# Antibody recognition of Cmr5

The target is the CRISPR type III-B/RAMP module-associated protein Cmr5 from Methanocella.

Target sequence: MYSTTKELSRYRDLIIRDAVNRFRGAAYFAGKGQPPEDIAHAVCEGLMDLLMEPSQARDVATVRRYMEWLYNLIRKEGKKTDTTIRFLDEFEEIITRRLDNKQDAEVDVFFEICREIVENKHKQLIGKP

Starting antibody Fv, numbered sequentially along each chain: VH: QVQLQESGPGLVAPSQSLSITCTVSGFPVSKIYANWVRQPPGKGLEWLGMIGRHGGTEYNSALKSRLSISKDNSKSQVFLKMNSLHTDDTARYYCAREEHGALAYWGQGTTLTVSS VL: DIVLTQSPASLSASVGETVTITCRASGNVNILLAWYQQKQGKSPQLLVYYADKLADGVPSRFSGSGSGTQYSLKINSLQPDDFGSYYCQHEYNGKLTFGGGTKLEIK

In silico complex, binder last:
Amino acid sequence: MYSTTKELSRYRDLIIRDAVNRFRGAAYFAGKGQPPEDIAHAVCEGLMDLLMEPSQARDVATVRRYMEWLYNLIRKEGKKTDTTIRFLDEFEEIITRRLDNKQDAEVDVFFEICREIVENKHKQLIGKP
Amino acid sequence: QVQLQESGPGLVAPSQSLSITCTVSGFPVSKIYANWVRQPPGKGLEWLGMIGRHGGTEYNSALKSRLSISKDNSKSQVFLKMNSLHTDDTARYYCAREEHGALAYWGQGTTLTVSS
Amino acid sequence: DIVLTQSPASLSASVGETVTITCRASGNVNILLAWYQQKQGKSPQLLVYYADKLADGVPSRFSGSGSGTQYSLKINSLQPDDFGSYYCQHEYNGKLTFGGGTKLEIK
């Protein structure tokens, strides 16, 4: 039986290479005292590792902590929610282009959880008394 | 049962603009990786560009200034626009759905002739 | 940008023969390579993806192989329906590139 985790592990290095190439010229990781490509590599590896955990075993609290860390890492004036969502959308597209529609449902769920965490963090900041 | 069907104007004068529509059935356009490819008569395949699930686009570098790809999820359609046509743009134009970095599903194509 | 060079550009062969078509990349394509068949007057059809995975419905007499910069499509025991044009294709950084094609003709 073909699983999403097995397909992702087969193409992991290809996905990471493509992601680093995409994000090395983007502003997401600029000005952090390290080359942006090194930060992009570390961020994308971490997200892939979380995604590759079987969904039944995936710890939502670990995903939340990682996403909150990523949200704080991505520096932009204005609305960090939109910038972080754009990063997640771009990375998801790099991943799902390697899969067929049977294999991409678990990826879709994972990235929806990630986007929801980012949106909830923004709402918590606004709603805090 | 994924089907893609291109429709376009058939004949267009030089310097005008092209608009071709790809209608997709059997698969949601909201999840599509759609590519446009053309083939001049008697020649090989030339990739034009693509649009992803979240609306990101990529274009053939040599043609980028003249191309625009968009989609409408509610209409199940993907659109190709090309400006400043010249006779070298005469070709059969295909839309295709991408899987695994390859074009797994192709439309029948629609022929564009650019002639005065 | 990666350039794909197919060889031969044309090939004549008889039914029952085995042929090999090659695709050379100007840089490492990392198995992200596909093969297509196009019969005259028809749309291209995917034969192979990820260098060696057969697409659904493709006869097992077709096989792909290769790594790095060198890739091949092998057609065992040619059938009359196998004549036409063949293209390799690579995807890099969101962009697709096709080879120049190989025309396979009946001898």

All structures and outcomes here are computed predictions, untested by experiment.

## Round 1: heavy-chain R53K + light-chain N30D

Checked in silico, R53K + N30D looks like an upgrade and becomes the baseline. In CDR-H2, Lys53 keeps arginine's salt bridges to target Asp104 and Asp108 and adds Glu92. In CDR-L1, Asp30 turns a packing contact with target Arg17 into a salt bridge. Either charge pairing could contribute.

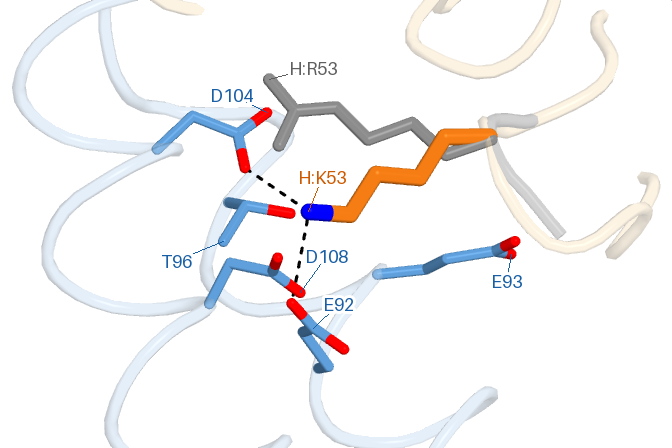
Heavy-chain R53K near target Glu92, Asp104 and Asp108, with the old side chain gray, the new orange and target residues blue. Here and below, any dashes link polar atoms that lie close in one sampled model; the text counts only contacts that most of the models share.

## Round 2: heavy-chain G52A

The model suggests that G52A greatly hinders recognition, so the baseline stays. Alanine packs against target Glu93, which glycine only grazes, but heavy-chain Gly55 and Gly56 lose their backbone hydrogen bonds to it. The methyl group may displace CDR-H2.

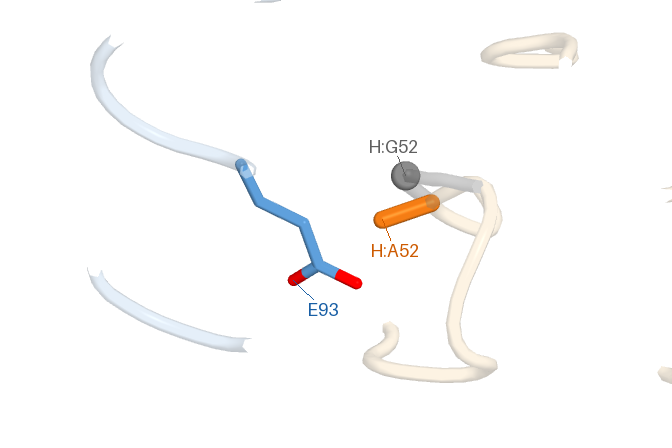
Heavy-chain G52A beside target Glu93.

## Round 3: heavy-chain K53N + light-chain L32V + G94L

With these mutations, predicted binding falls sharply, and they are dropped. Neutral heavy-chain Asn53 hydrogen-bonds to target Glu93 but forfeits lysine's salt bridges, a plausible cost. Light-chain Val32 still meets target Leu14, while Leu94 in CDR-L3 loses glycine's backbone bond to target Arg97 as the pose shifts.

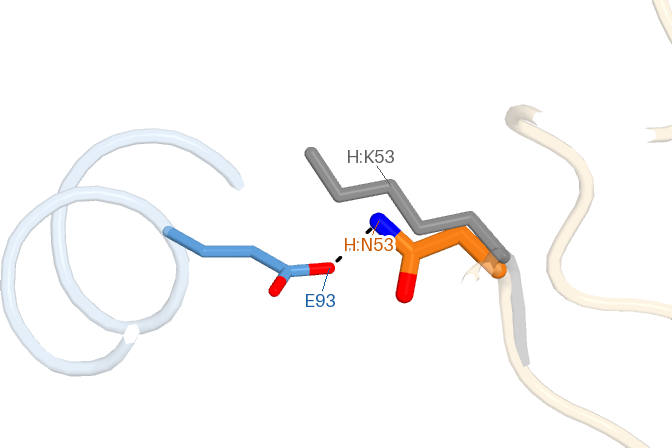
Heavy-chain K53N near target Glu93, with the old binder laid onto the new pose.

## Round 4: light-chain D30S + Y50L + G94R

The computed verdict is essentially unchanged binding, and the baseline stands. Ser30 gives up the salt bridge to target Arg17, and Leu50 in CDR-L2 loses tyrosine's hydrogen bond to the target Arg98 backbone. Arg94 gains packing against target Asp18, Arg22 and Ile94, but brings its charge near Arg22. Gains and losses may cancel.

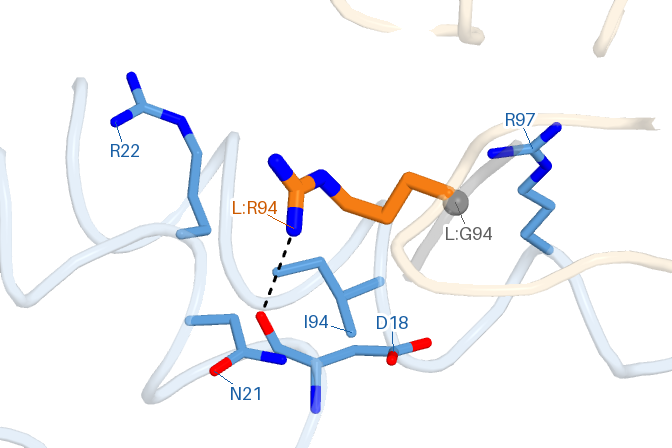
Light-chain G94R among target Asp18, Arg22, Ile94 and Arg97.

## Round 5: light-chain G94L

For G94L alone, the prediction is stronger binding, and it joins the baseline. Leucine keeps the backbone bond to target Arg97 and packs against target Asp18, Arg22 and Ile94. It apparently fills space that glycine leaves empty, without arginine's charge. The setback in round 3 therefore probably involves the accompanying mutations.

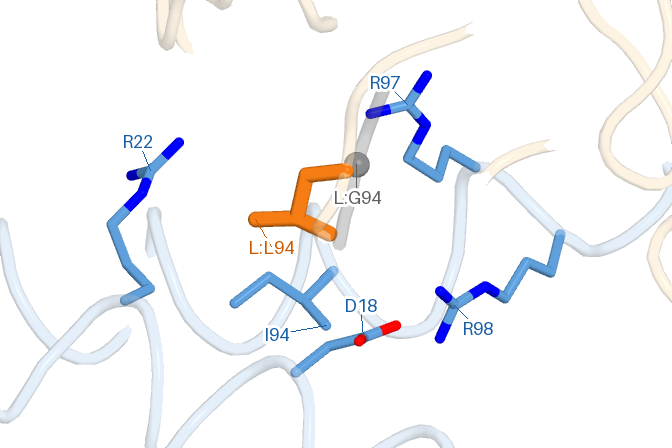
Light-chain G94L among target Asp18, Arg22, Ile94 and Arg97.

## Round 6: light-chain Y92H

In silico, Y92H looks like a wash and is not kept. The CDR-L3 tyrosine rests against target Arg17, whereas the smaller histidine hardly reaches it. That packing seems dispensable.

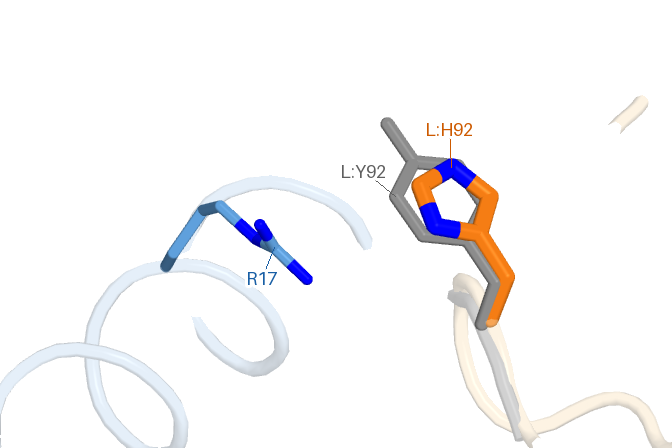
Light-chain Y92H beside target Arg17.

## Round 7: heavy-chain G52L + E99D + light-chain I31V

The model suggests that this trio severely impairs recognition, and it is discarded. In the baseline, heavy-chain Gly52 lies by target Glu93, heavy-chain Glu99 in CDR-H3 meets target Asp100, and light-chain Ile31 meets target Tyr11. The variant has no reliable pose, so crowding by Leu52 is only a suspicion.

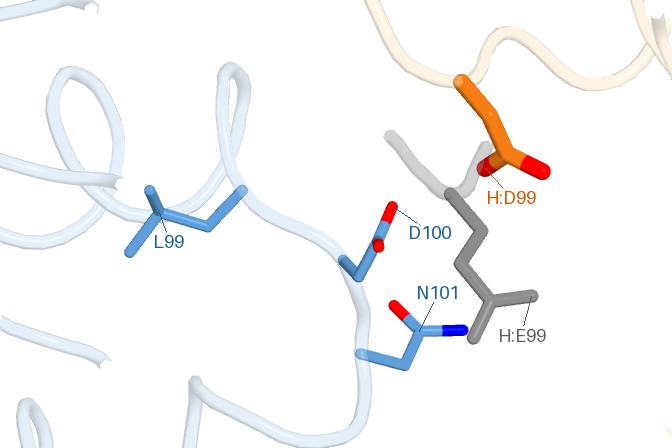
Heavy-chain E99D near target Leu99, Asp100 and Asn101.

## Round 8: heavy-chain G55L + light-chain L96P

If these mutations are applied, binding is expected to drop steeply, so the baseline holds. Heavy-chain Leu55 loses glycine's backbone bond to target Glu93, and neighboring Lys53 and Gly56 lose theirs. The turn may need glycine's conformational freedom. Light-chain Pro96 gives up only a faint contact with target Arg97, though it could also distort CDR-L3.

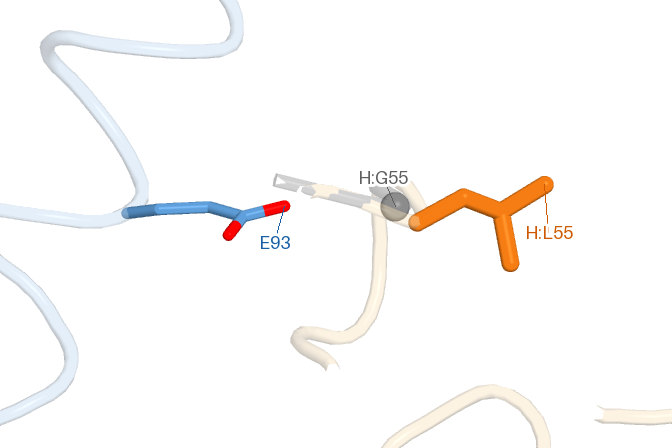
Heavy-chain G55L beside target Glu93.

## Round 9: heavy-chain H100Q + light-chain N93E

The modelled verdict is little change in binding, and neither mutation is retained. In CDR-H3, Gln100 reproduces histidine's backbone bond with target Leu99 and its packing on Leu99 and Asp100. Light-chain Glu93, like the asparagine before it, only skims target Asp18 and Asn21.

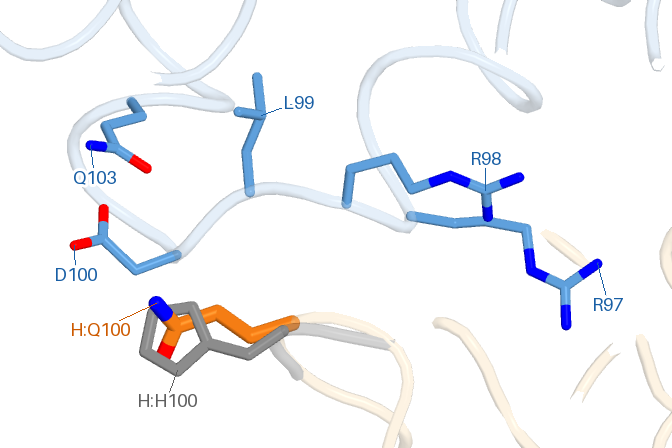
Heavy-chain H100Q near target Leu99 and Asp100.

## Round 10: heavy-chain G52R + light-chain Y50N

Here the call is much weaker predicted binding, leaving the baseline in place. Heavy-chain Arg52 forms a salt bridge with target Glu93 but approaches the like charge of target Arg22. Light-chain Asn50 loses tyrosine's contacts with target Glu7, Tyr11 and Arg98, bonding to the Arg97 backbone instead. The pose shifts, and heavy-chain Tyr33 loses its hold on target Thr96 and Arg97.

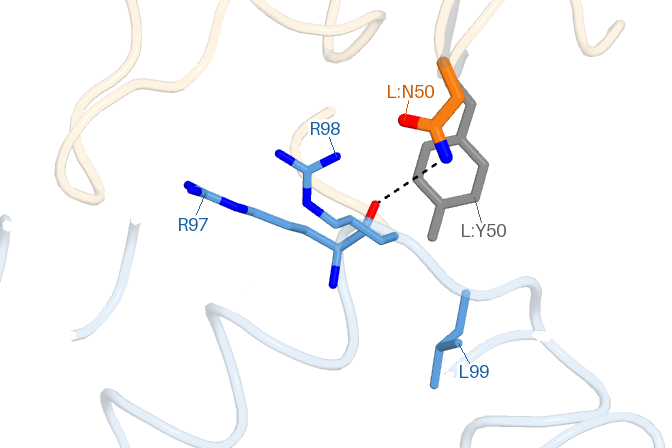
Light-chain Y50N near target Arg97 and Arg98, with the old binder laid onto the new pose.

## Round 11: heavy-chain K53S + E98K + light-chain N93D

Checked computationally, this set looks like a major downgrade and is set aside. No dependable pose emerges. Heavy-chain Ser53 cannot supply lysine's salt bridges, and Lys98 in CDR-H3 reverses the charge that pairs with target Arg97. Both seem likelier causes than the peripheral light-chain Asp93.

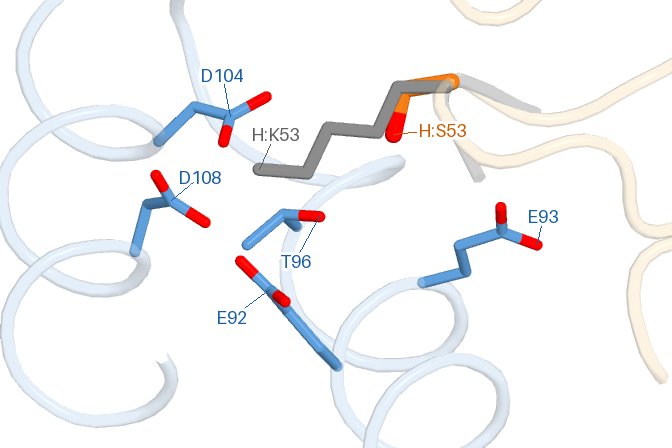
Heavy-chain K53S near target Glu92, Asp104 and Asp108, with the variant laid onto the earlier pose.

## Round 12: heavy-chain Y33H + G52A + H100N

The model suggests that these mutations enhance recognition, and all three enter the baseline. In CDR-H1, His33 preserves tyrosine's packing on target Glu93, Thr96 and Arg97 and its hydrogen bond to Thr96. Asn100 keeps the backbone bond with target Leu99 and adds a bond to the target Asp100 backbone.

Ala52 packs on target Glu93, this time without costing the bonds from heavy-chain Gly55 and Gly56. Perhaps the smaller ring at position 33 makes room for it, but no mutation can be credited individually.

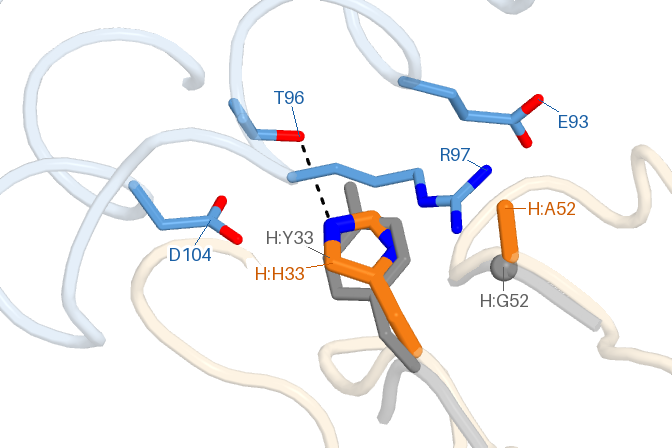
Heavy-chain Y33H and G52A near target Glu93, Thr96 and Arg97.

## Round 13: light-chain D30A

If D30A is applied, predicted binding stays about level, so aspartate remains. Alanine still packs against target Leu14 but cannot pair with target Arg17. The salt bridge appears to contribute little here.

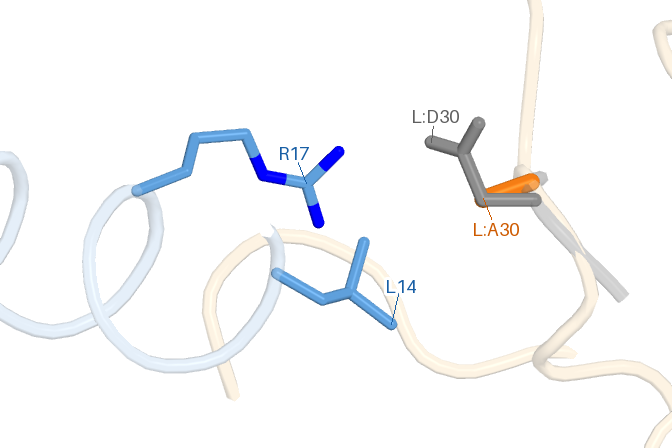
Light-chain D30A beside target Leu14 and Arg17.

## Round 14: heavy-chain E98W

The computed verdict on E98W is reduced binding, and glutamate stays. Tryptophan packs on target Arg97 and bonds to its backbone, but the salt bridge disappears, as does packing by heavy-chain Met50 on the same arginine. Bulk seems a poor substitute for complementary charge.

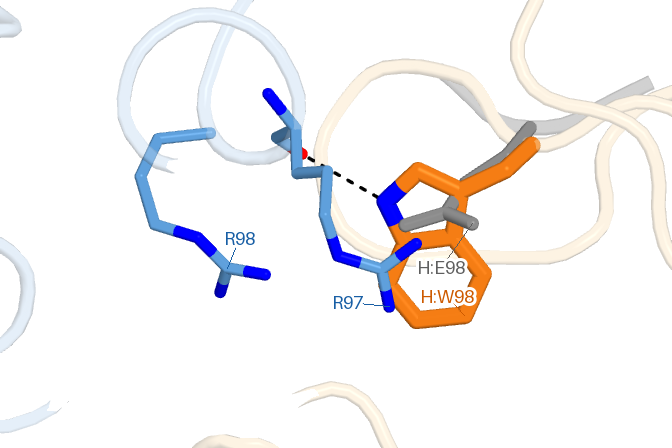
Heavy-chain E98W beside target Arg97 and Arg98.

## Round 15: heavy-chain E99Q

The call for E99Q is flat predicted binding, and the baseline is unchanged. Glutamine hydrogen-bonds to target Asn101, which glutamate only brushes, while light-chain Glu91 loses its salt bridge to target Arg97. The two effects may offset each other, or both may be minor.

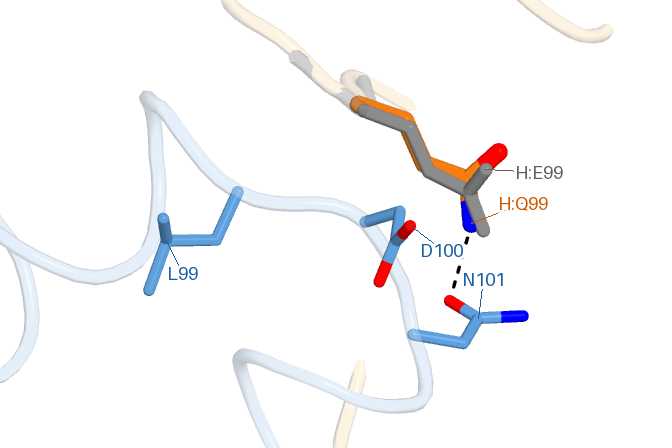
Heavy-chain E99Q near target Asp100 and Asn101.

## Round 16: heavy-chain H33Q + G56Y + light-chain L32M

In silico, this combination looks far worse and is not adopted. It removes the heavy-chain ring lying against target Thr96 and Arg97, puts bulk where heavy-chain Gly56 bonds to target Glu93, and alters the light-chain residue touching target Leu14. Without a trustworthy pose, the cause remains unresolved.

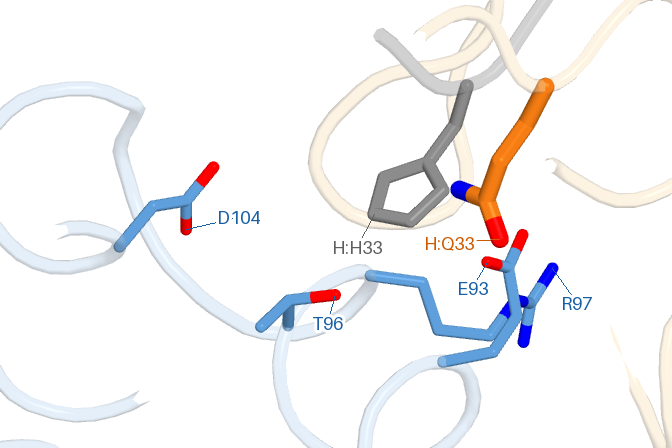
Heavy-chain H33Q near target Glu93, Thr96 and Arg97.

## Round 17: heavy-chain N100T + light-chain L32Y

The model suggests that this pair hinders recognition, so the baseline is kept. Heavy-chain Thr100 gains a backbone bond with target Arg97 but loses asparagine's bond to target Asp100. Light-chain Tyr32 extends its packing from target Leu14 to Tyr11 and Arg98, while light-chain Glu91 loses its salt bridge to Arg97. The contacts do not clearly explain the decline.

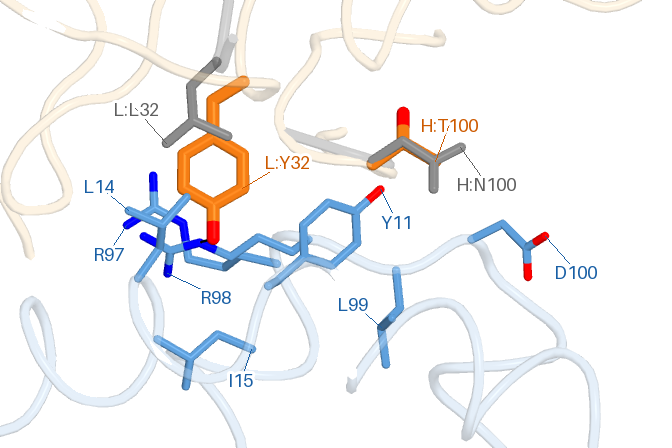
Heavy-chain N100T and light-chain L32Y near target Tyr11, Leu14, Arg97, Arg98 and Asp100.

## The final design

The best design comes from round 12 and is predicted to bind far better than the start, with a confidently modelled interface. It carries heavy-chain Y33H + G52A + R53K + H100N and light-chain N30D + G94L.

Final sequence: VH: QVQLQESGPGLVAPSQSLSITCTVSGFPVSKIHANWVRQPPGKGLEWLGMIAKHGGTEYNSALKSRLSISKDNSKSQVFLKMNSLHTDDTARYYCAREENGALAYWGQGTTLTVSS VL: DIVLTQSPASLSASVGETVTITCRASGNVDILLAWYQQKQGKSPQLLVYYADKLADGVPSRFSGSGSGTQYSLKINSLQPDDFGSYYCQHEYNLKLTFGGGTKLEIK

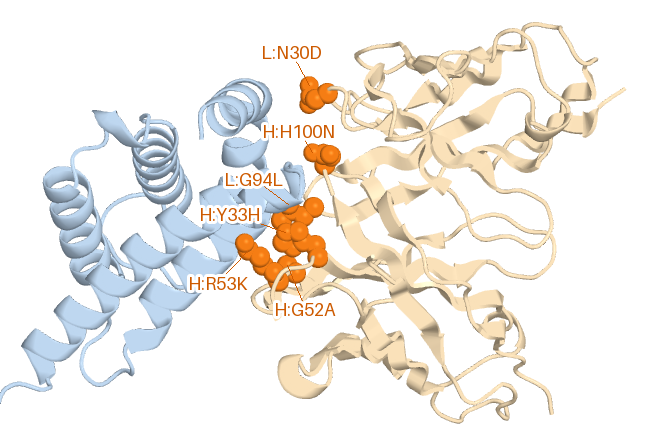
The final complex, with the target pale blue, the binder pale orange and side chains that differ from the start as orange spheres.

## What Cmr5 wants from a binder

The predictions favor complementary charges at two sites. Heavy-chain Lys53 faces target Glu92, Asp104 and Asp108, while heavy-chain Glu98 and light-chain Glu91 meet target Arg97, with Glu91 also reaching Arg98. Charge at light-chain position 30 appears optional.

They also favor a compact CDR-H2 around target Glu93, with glycines at heavy-chain positions 55 and 56. Alanine at heavy-chain position 52 is favored only in company with His33, whose ring covers target Thr96 and Arg97, and Asn100, which bonds to the backbone of target Leu99 and Asp100. The clearest single predicted gain is light-chain Leu94, a nonpolar side chain against target Asp18 and Ile94.

The models argue against large residues in the CDR-H2 turn and against giving up the charge at heavy-chain position 53 or 98, although most of that evidence comes from combined mutations.